Client: The only histidine in this binding site sits on a helix of my target, UPF0235 protein Cwoe_5214 from Actinomycetota.

Target: MGDLRVRLQPRAKRNEIVGERDGALVVRVTAPPVDGKANAALCRLLAKALGVAPSTVTVVRGQSARDKVVHVDAVETGVALHRLVDGT

Starting nanobody: EVQLLESGGGEVQPGGSLRLSCAASGFTISSYRMSWYRQAPGKQREWVSTIYRSGSPYYAESVKGRFTISRDNAKNTLYLQMSSLRAEDTAVYYCAKSSESDSYTSGRRNFYWGQGTLVTVKP

Co-folded model of the target and the binder:
Amino acid sequence: MGDLRVRLQPRAKRNEIVGERDGALVVRVTAPPVDGKANAALCRLLAKALGVAPSTVTVVRGQSARDKVVHVDAVETGVALHRLVDGT
Amino acid sequence: EVQLLESGGGEVQPGGSLRLSCAASGFTISSYRMSWYRQAPGKQREWVSTIYRSGSPYYAESVKGRFTISRDNAKNTLYLQMSSLRAEDTAVYYCAKSSESDSYTSGRRNFYWGQGTLVTVKP
Repeated sequence: MGDLRVRLQPRAKRNEIVGERDGALVVRVTAPPVDGKANAALCRLLAKALGVAPSTVTVVRGQSARDKVVHVDAVETGVALHRLVDGT
Repeated sequence: EVQLLESGGGEVQPGGSLRLSCAASGFTISSYRMSWYRQAPGKQREWVSTIYRSGSPYYAESVKGRFTISRDNAKNTLYLQMSSLRAEDTAVYYCAKSSESDSYTSGRRNFYWGQGTLVTVKP
């Protein structure tokens, strides 16, 4: 299990994991930053990319900020970053 | 021209230590995430460790607590300090540079690779 630091960019043209910058994962989502919609889209995108259940991916810090901490139950931080940034 | 030259491999007894080096030329090592991978005979190349541009290091579960990735920016050199070596650590170890200074969208990325250095842990 591990925590990911994430810089979220809402209202983007497409959902994508852009990469890593300065120790944080940069992620774009199309969802607006209202009513938790961007956070929900972020968790779904990360869960899909990691091959884990959406319920195991939660925003645990920064719910209202661009810079967030996302917890992943099933995957260590370094493994998650490697998978999301560089693939297999 | 990007070049990565690994060294420091050799034979070692179980429980022993080695320090691998990767001298880089043609680019500034601190501007890219740098990784170590390894490939044992008959197996696929597997990820070992990455140091990100920020200096933050991460490790595969199998080596966590035993291996330390680091870099010396003045020497433009990447290191892997290996300790508590086991027979299953026997492999050719490769230094890898990401193709871009920032990360790319998820999925496989091309890397620049060194020629590798052999580490053999005697049974």

How do they meet?

Consultant: All structures and binding outcomes here are computed predictions, not measurements. The nanobody's framework residues Tyr37 and Trp47 lie against that histidine, target His82. Its Arg33 in CDR1 and Tyr52 and Tyr58 in CDR2 meet the same helix, while CDR3 reaches a neighbouring strand.

Client: What about S98A and T105V in CDR3? Ser98 has no stable partner, and Thr105 grazes target Arg14, Glu16 and Val18.

Consultant: Predicted binding is essentially unchanged, so the starting nanobody remains the current lead. Val105 brushes target Ile17, and binder Tyr37 loses its contact with target His82. Neither mutated position seems to contribute much here.

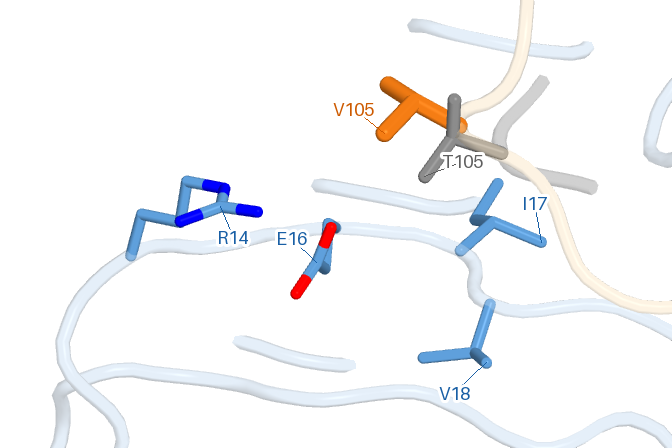
T105V near target Arg14, Glu16, Ile17 and Val18, with the old side chain gray, the new orange and the target blue. Each close-up shows one of several predicted models, with close polar atoms joined by dashes; the text counts only contacts that most of the models share.

Client: And R33K with Y52I? Arg33 touches target Val85 and forms a salt bridge with Asp86; Tyr52 rests on target Glu20 and Leu81.

Consultant: The modelled interface deteriorates sharply, leaving no reliable pose. Lysine keeps the charge but lacks arginine's broad guanidinium group, and isoleucine lacks the aromatic ring. Either loss could matter.

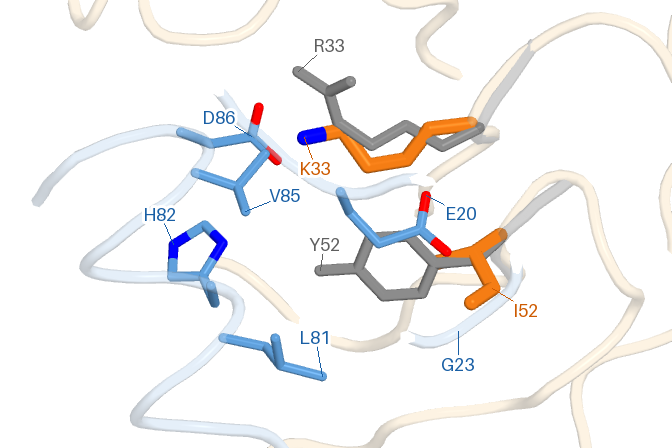
R33K and Y52I, overlaid on the earlier pose, near target Glu20, Leu81, Val85 and Asp86.

Client: What if Y52M replaces that ring, while S103D changes a CDR3 serine skimming target Val18 and Gly19?

Consultant: That design comes out far behind in the prediction and cannot be placed confidently. Flexible methionine may substitute poorly for a flat ring, though the added acid could also hurt.

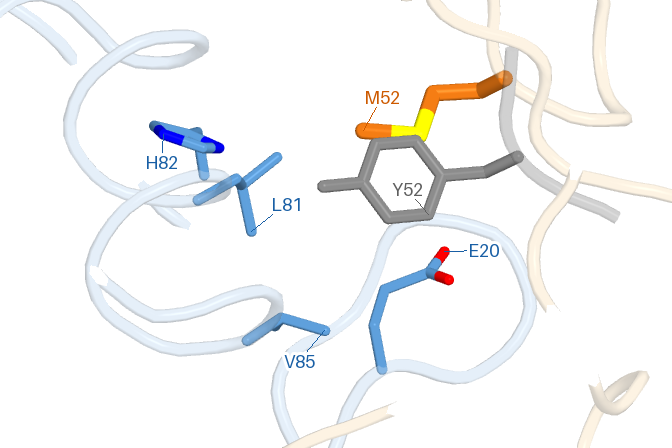
Y52M near target Glu20 and Leu81.

Client: Suppose both tyrosines change, through Y52R and Y58V? Tyr58 covers target Thr77, Gly78 and Leu81.

Consultant: Predicted binding is greatly reduced, with no convincing arrangement. Removing both rings probably strips away the packing around target Leu81.

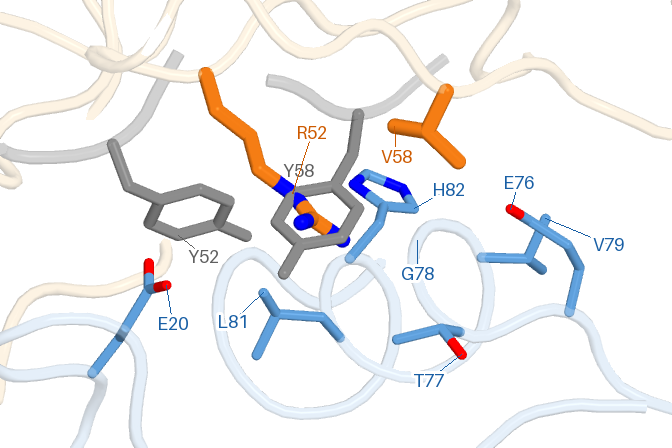
Y52R and Y58V near target Glu20, Thr77, Gly78 and Leu81.

Client: How about S103N and T105M, where both original residues only graze the target?

Consultant: The modelled interface holds about level. Neither replacement finds a lasting contact, suggesting the old ones offer little.

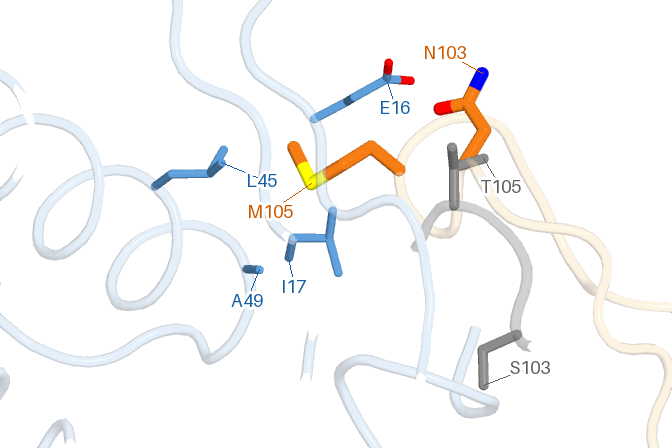
S103N and T105M near target Glu16 and Ile17, with the old binder overlaid on the new pose.

Client: And D102Q with Y104Q in CDR3? Asp102 forms a salt bridge with target Arg21; Tyr104 brushes target Ile17, Val18, Gly19 and Val85.

Consultant: Expected affinity stays about the same. Gln102 lightly touches the target's strand and Val85, while Gln104 has no regular partner. The salt bridge appears dispensable.

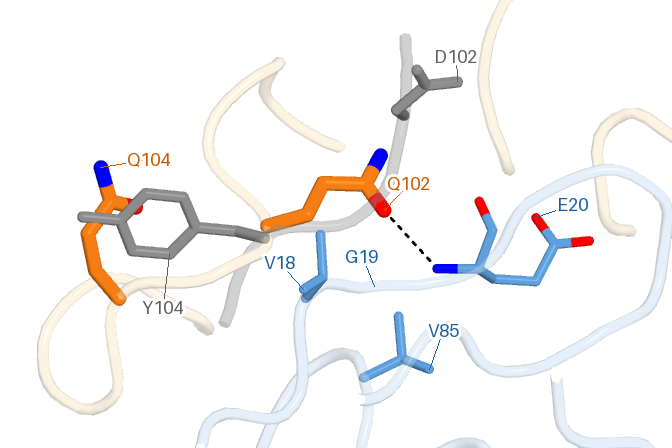
D102Q and Y104Q near target Val18, Gly19, Glu20 and Val85, with the old binder overlaid on the new pose.

Client: What of Y104F with S106F, which replaces a CDR3 serine lacking steady contacts?

Consultant: Again, predicted binding is practically unchanged. Phe104 just reaches target Val18, and Phe106 target Ile17, probably burying too little surface to help.

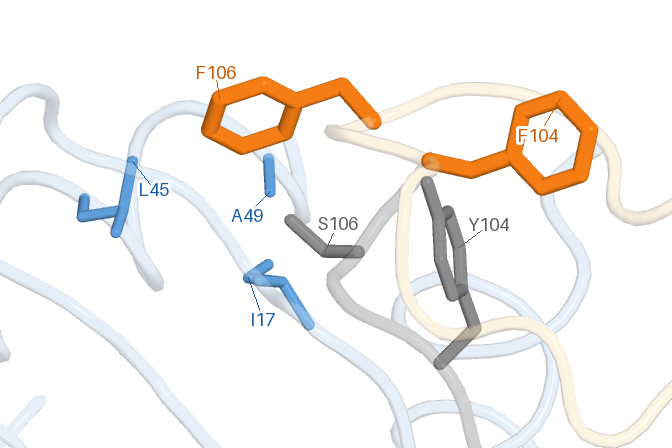
Y104F and S106F near target Ile17, Leu45 and Ala49, with the old binder overlaid on the new pose.

Client: Y52H offers target Glu20 and Leu81 a different ring. How does it fare with S103D beside the strand?

Consultant: The pair is expected to reduce affinity greatly, and no dependable pose emerges. Histidine may be too small and polar for that patch, although Asp103 again complicates the reading.

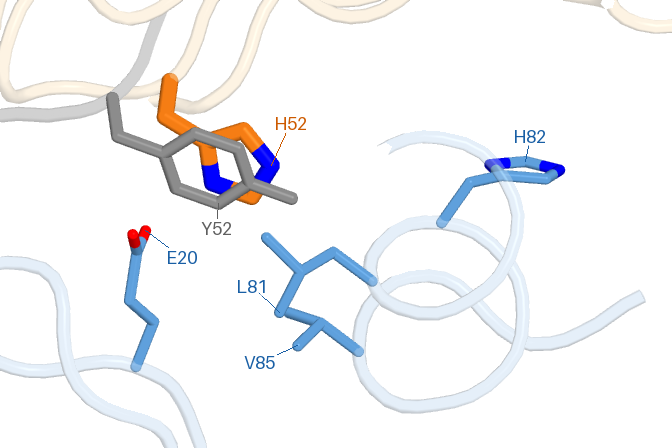
Y52H near target Glu20 and Leu81.

Client: What about S103G and Y104R, at those two light contacts with the strand?

Consultant: The modelled interface improves, making this the current lead. Arg104 lies against target Ile17, forms a backbone-to-backbone hydrogen bond with Val18 and also bonds to the backbone of Leu84. Gly103 makes only glancing contacts. Arginine's reach may bridge strand and helix while glycine lets the loop settle, but their contributions are not separated.

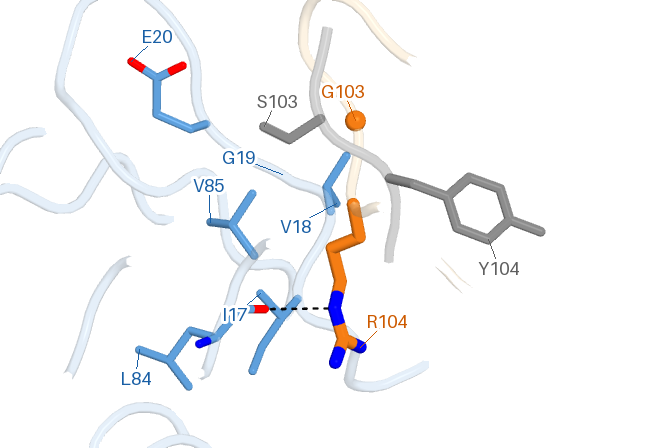
S103G and Y104R near target Ile17, Val18 and Leu84.

Client: From there, what do Y58S and T105D do? Tyr58 covers target Gly78 and Leu81; Thr105 now hydrogen-bonds to target Asp86 and the Val85 backbone.

Consultant: Predicted binding is sharply reduced. Ser58 retains only target Gly78, while Asp105 keeps the backbone bond but sits near target Asp86. Lost packing and repulsion between acids are both plausible causes. Binder Tyr37 also loses target His82, and binder Asp102 its backbone bond to target Glu20.

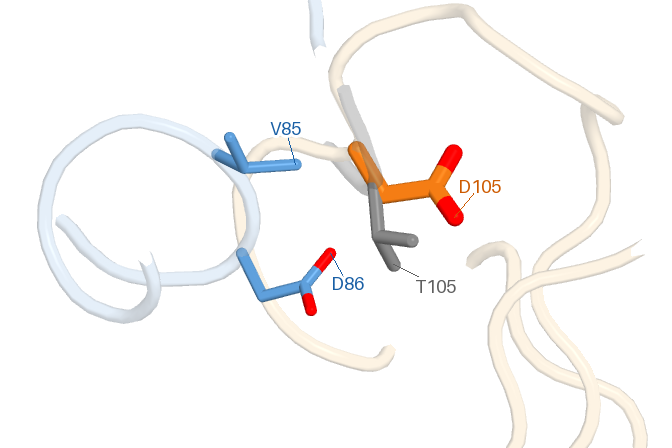
T105D near target Val85 and Asp86.

Client: And R33K with Y58Q, changing the partners of target Asp86 and Leu81?

Consultant: This falls far behind in the prediction, without a trustworthy pose. The mutations may loosen the hold on both ends of the helix.

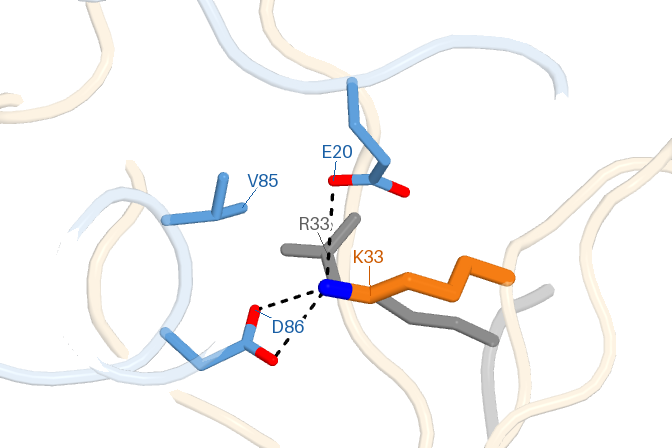
R33K near target Glu20, Val85 and Asp86.

Client: What happens with Y52E, beside target Glu20 and Leu81, and R104L, at the bridge between strand and helix?

Consultant: The modelled interface deteriorates severely, and placement is uncertain. Glutamate could repel target Glu20, and leucine's side chain cannot donate hydrogen bonds.

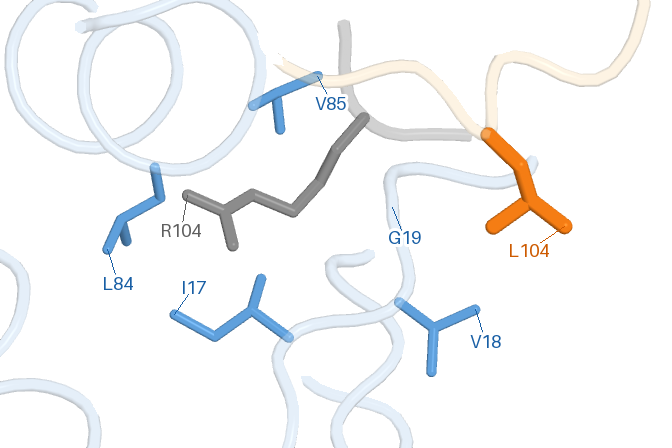
R104L, overlaid on the earlier pose, near target Ile17, Val18 and Leu84.

Client: Y52K brings the opposite charge to target Glu20. What if it accompanies Y59R, at a CDR2 tyrosine grazing target Val79?

Consultant: Predicted binding is again greatly reduced, with no settled pose. Every replacement of Tyr52 shares this result, suggesting its ring matters, though each comes with another mutation.

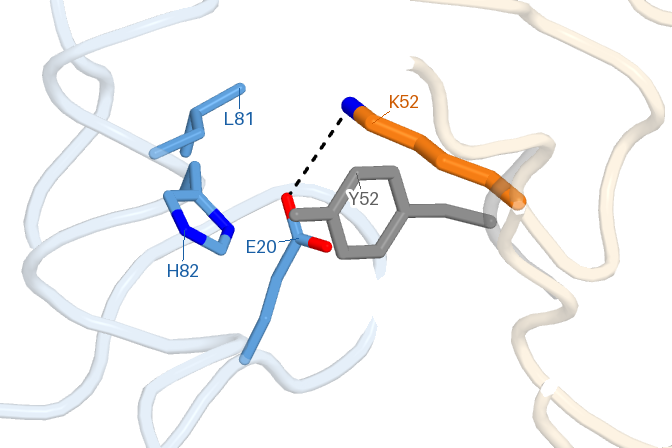
Y52K near target Glu20, Leu81 and His82.

Client: How about G103N and G107V in CDR3? Gly103 skims target Val18, Gly19 and Val85; Gly107 has no consistent contact.

Consultant: This comes out ahead in the prediction and becomes the current lead. Asn103 hydrogen-bonds to target Arg21, and Val107 brushes target Thr88. Binder Asp102 trades its salt bridge with target Arg21 for packing, and binder Glu61 meets target Glu76. The new bond may help, but Asn103 finds no partner in the earlier S103N design, so any benefit probably depends on the surrounding loop.

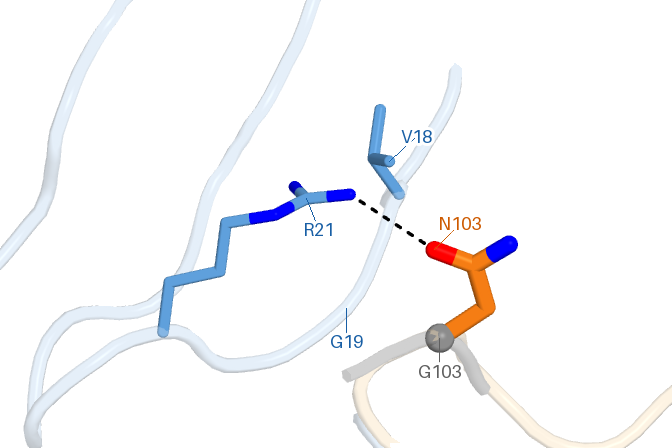
G103N near target Val18, Gly19 and Arg21.

Client: Then N103G with T105V? Asn103 bonds to target Arg21, and Thr105 to target Val85 and Asp86.

Consultant: They are expected to reduce affinity. Those bonds disappear and the nanobody shifts, with Val105 grazing the strand and Arg33 pairing with target Glu20. Valine lacks threonine's hydroxyl, which seems unimportant in the starting loop but may matter once it reaches target Asp86.

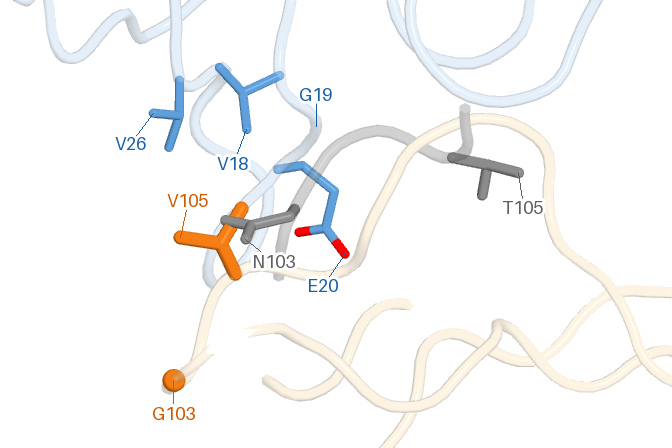
N103G and T105V near target Val18, Gly19, Glu20 and Val26, with the old binder overlaid on the new pose.

Client: And T105V with S106L, where the serine lightly touches target Thr88?

Consultant: The modelled interface deteriorates greatly. In a shifted pose, Val105 nestles against target Val18, Gly19 and Val26, and Leu106 makes a backbone bond with target Glu20. These gains apparently cannot replace the bonds from Thr105 and the packing of Arg33 against the helix.

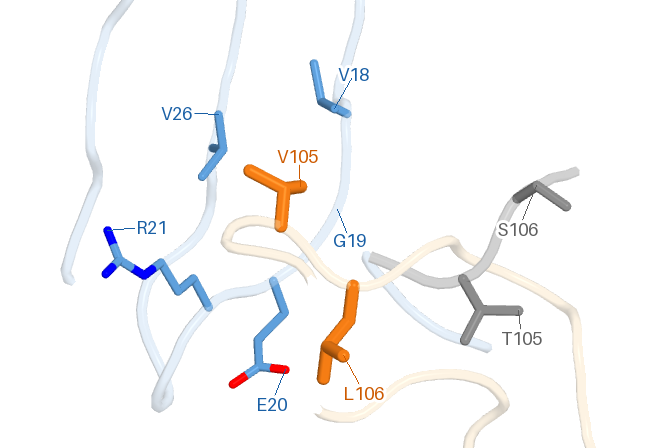
T105V and S106L near target Val18, Glu20 and Val26, with the old binder overlaid on the new pose.

Client: What about R33H and T105N? Both original residues engage target Val85 and Asp86.

Consultant: The design lands far behind in the prediction, with no credible pose. Shorter, mostly neutral histidine probably cannot maintain the salt bridge, and asparagine may not reproduce threonine's bonding geometry.

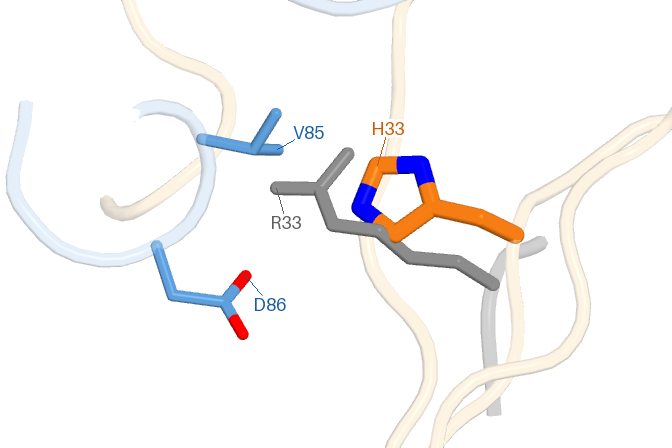
R33H near target Val85 and Asp86.

Client: And N103G with S106L, at the contacts with target Arg21 and Thr88?

Consultant: Predicted binding is strongly reduced. Gly103 has no stable partner, Leu106 presses against the target's strand and Val85, and binder Arg33 again shifts toward target Glu20. Leucine may encourage a competing pose, though a similar shift occurs without it.

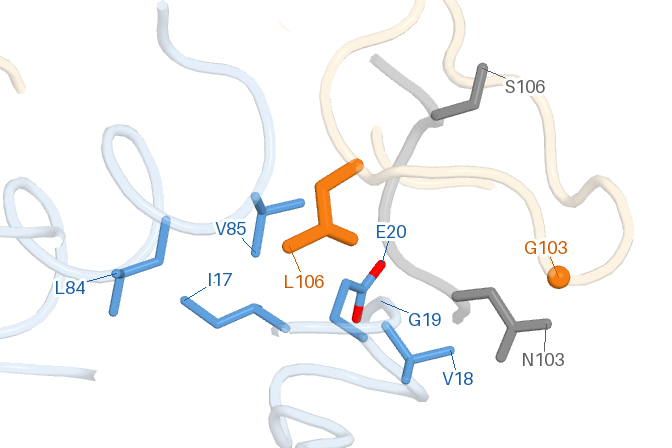
N103G and S106L near target Ile17, Val18, Gly19 and Val85, with the old binder overlaid on the new pose.

Client: Which design is best overall?

Consultant: The current lead, carrying S103N, Y104R and G107V relative to the start. Together they are expected to enhance affinity greatly, though the interface is predicted with only moderate confidence.

Final nanobody: EVQLLESGGGEVQPGGSLRLSCAASGFTISSYRMSWYRQAPGKQREWVSTIYRSGSPYYAESVKGRFTISRDNAKNTLYLQMSSLRAEDTAVYYCAKSSESDNRTSVRRNFYWGQGTLVTVKP

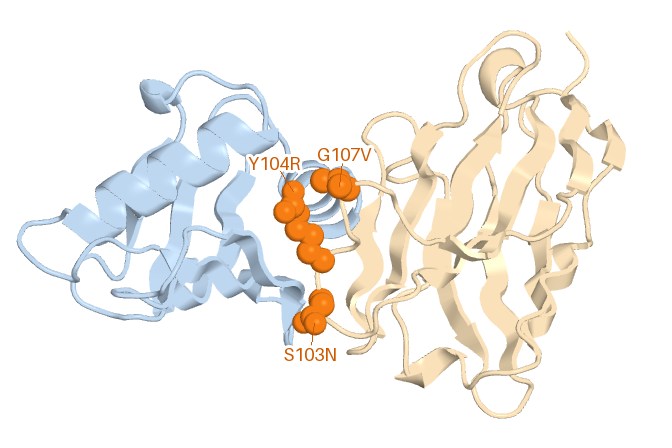
The final complex, with the target pale blue, the binder pale orange and mutated side chains as orange spheres.

Client: What does this target want from a binder?

Consultant: The predictions favor aromatic packing along the target helix at Gly78, Leu81 and His82, supplied by binder Tyr37, Trp47, Tyr52 and Tyr58. Positive side chains flank that patch: binder Arg33 pairs with target Asp86, and binder Lys64 with target Glu76. The framework positions remain untested by mutation.

In CDR3, they favor hydrogen bonding: an amide at 103 for target Arg21, arginine at 104 spanning strand and helix, and threonine at 105 for target Val85 and Asp86. Although the mutations all come in pairs, the predictions argue against replacing binder Arg33, Tyr52 or Tyr58, placing an acid beside target Asp86, or trading the loop's polar contacts for hydrophobic ones at 105 and 106.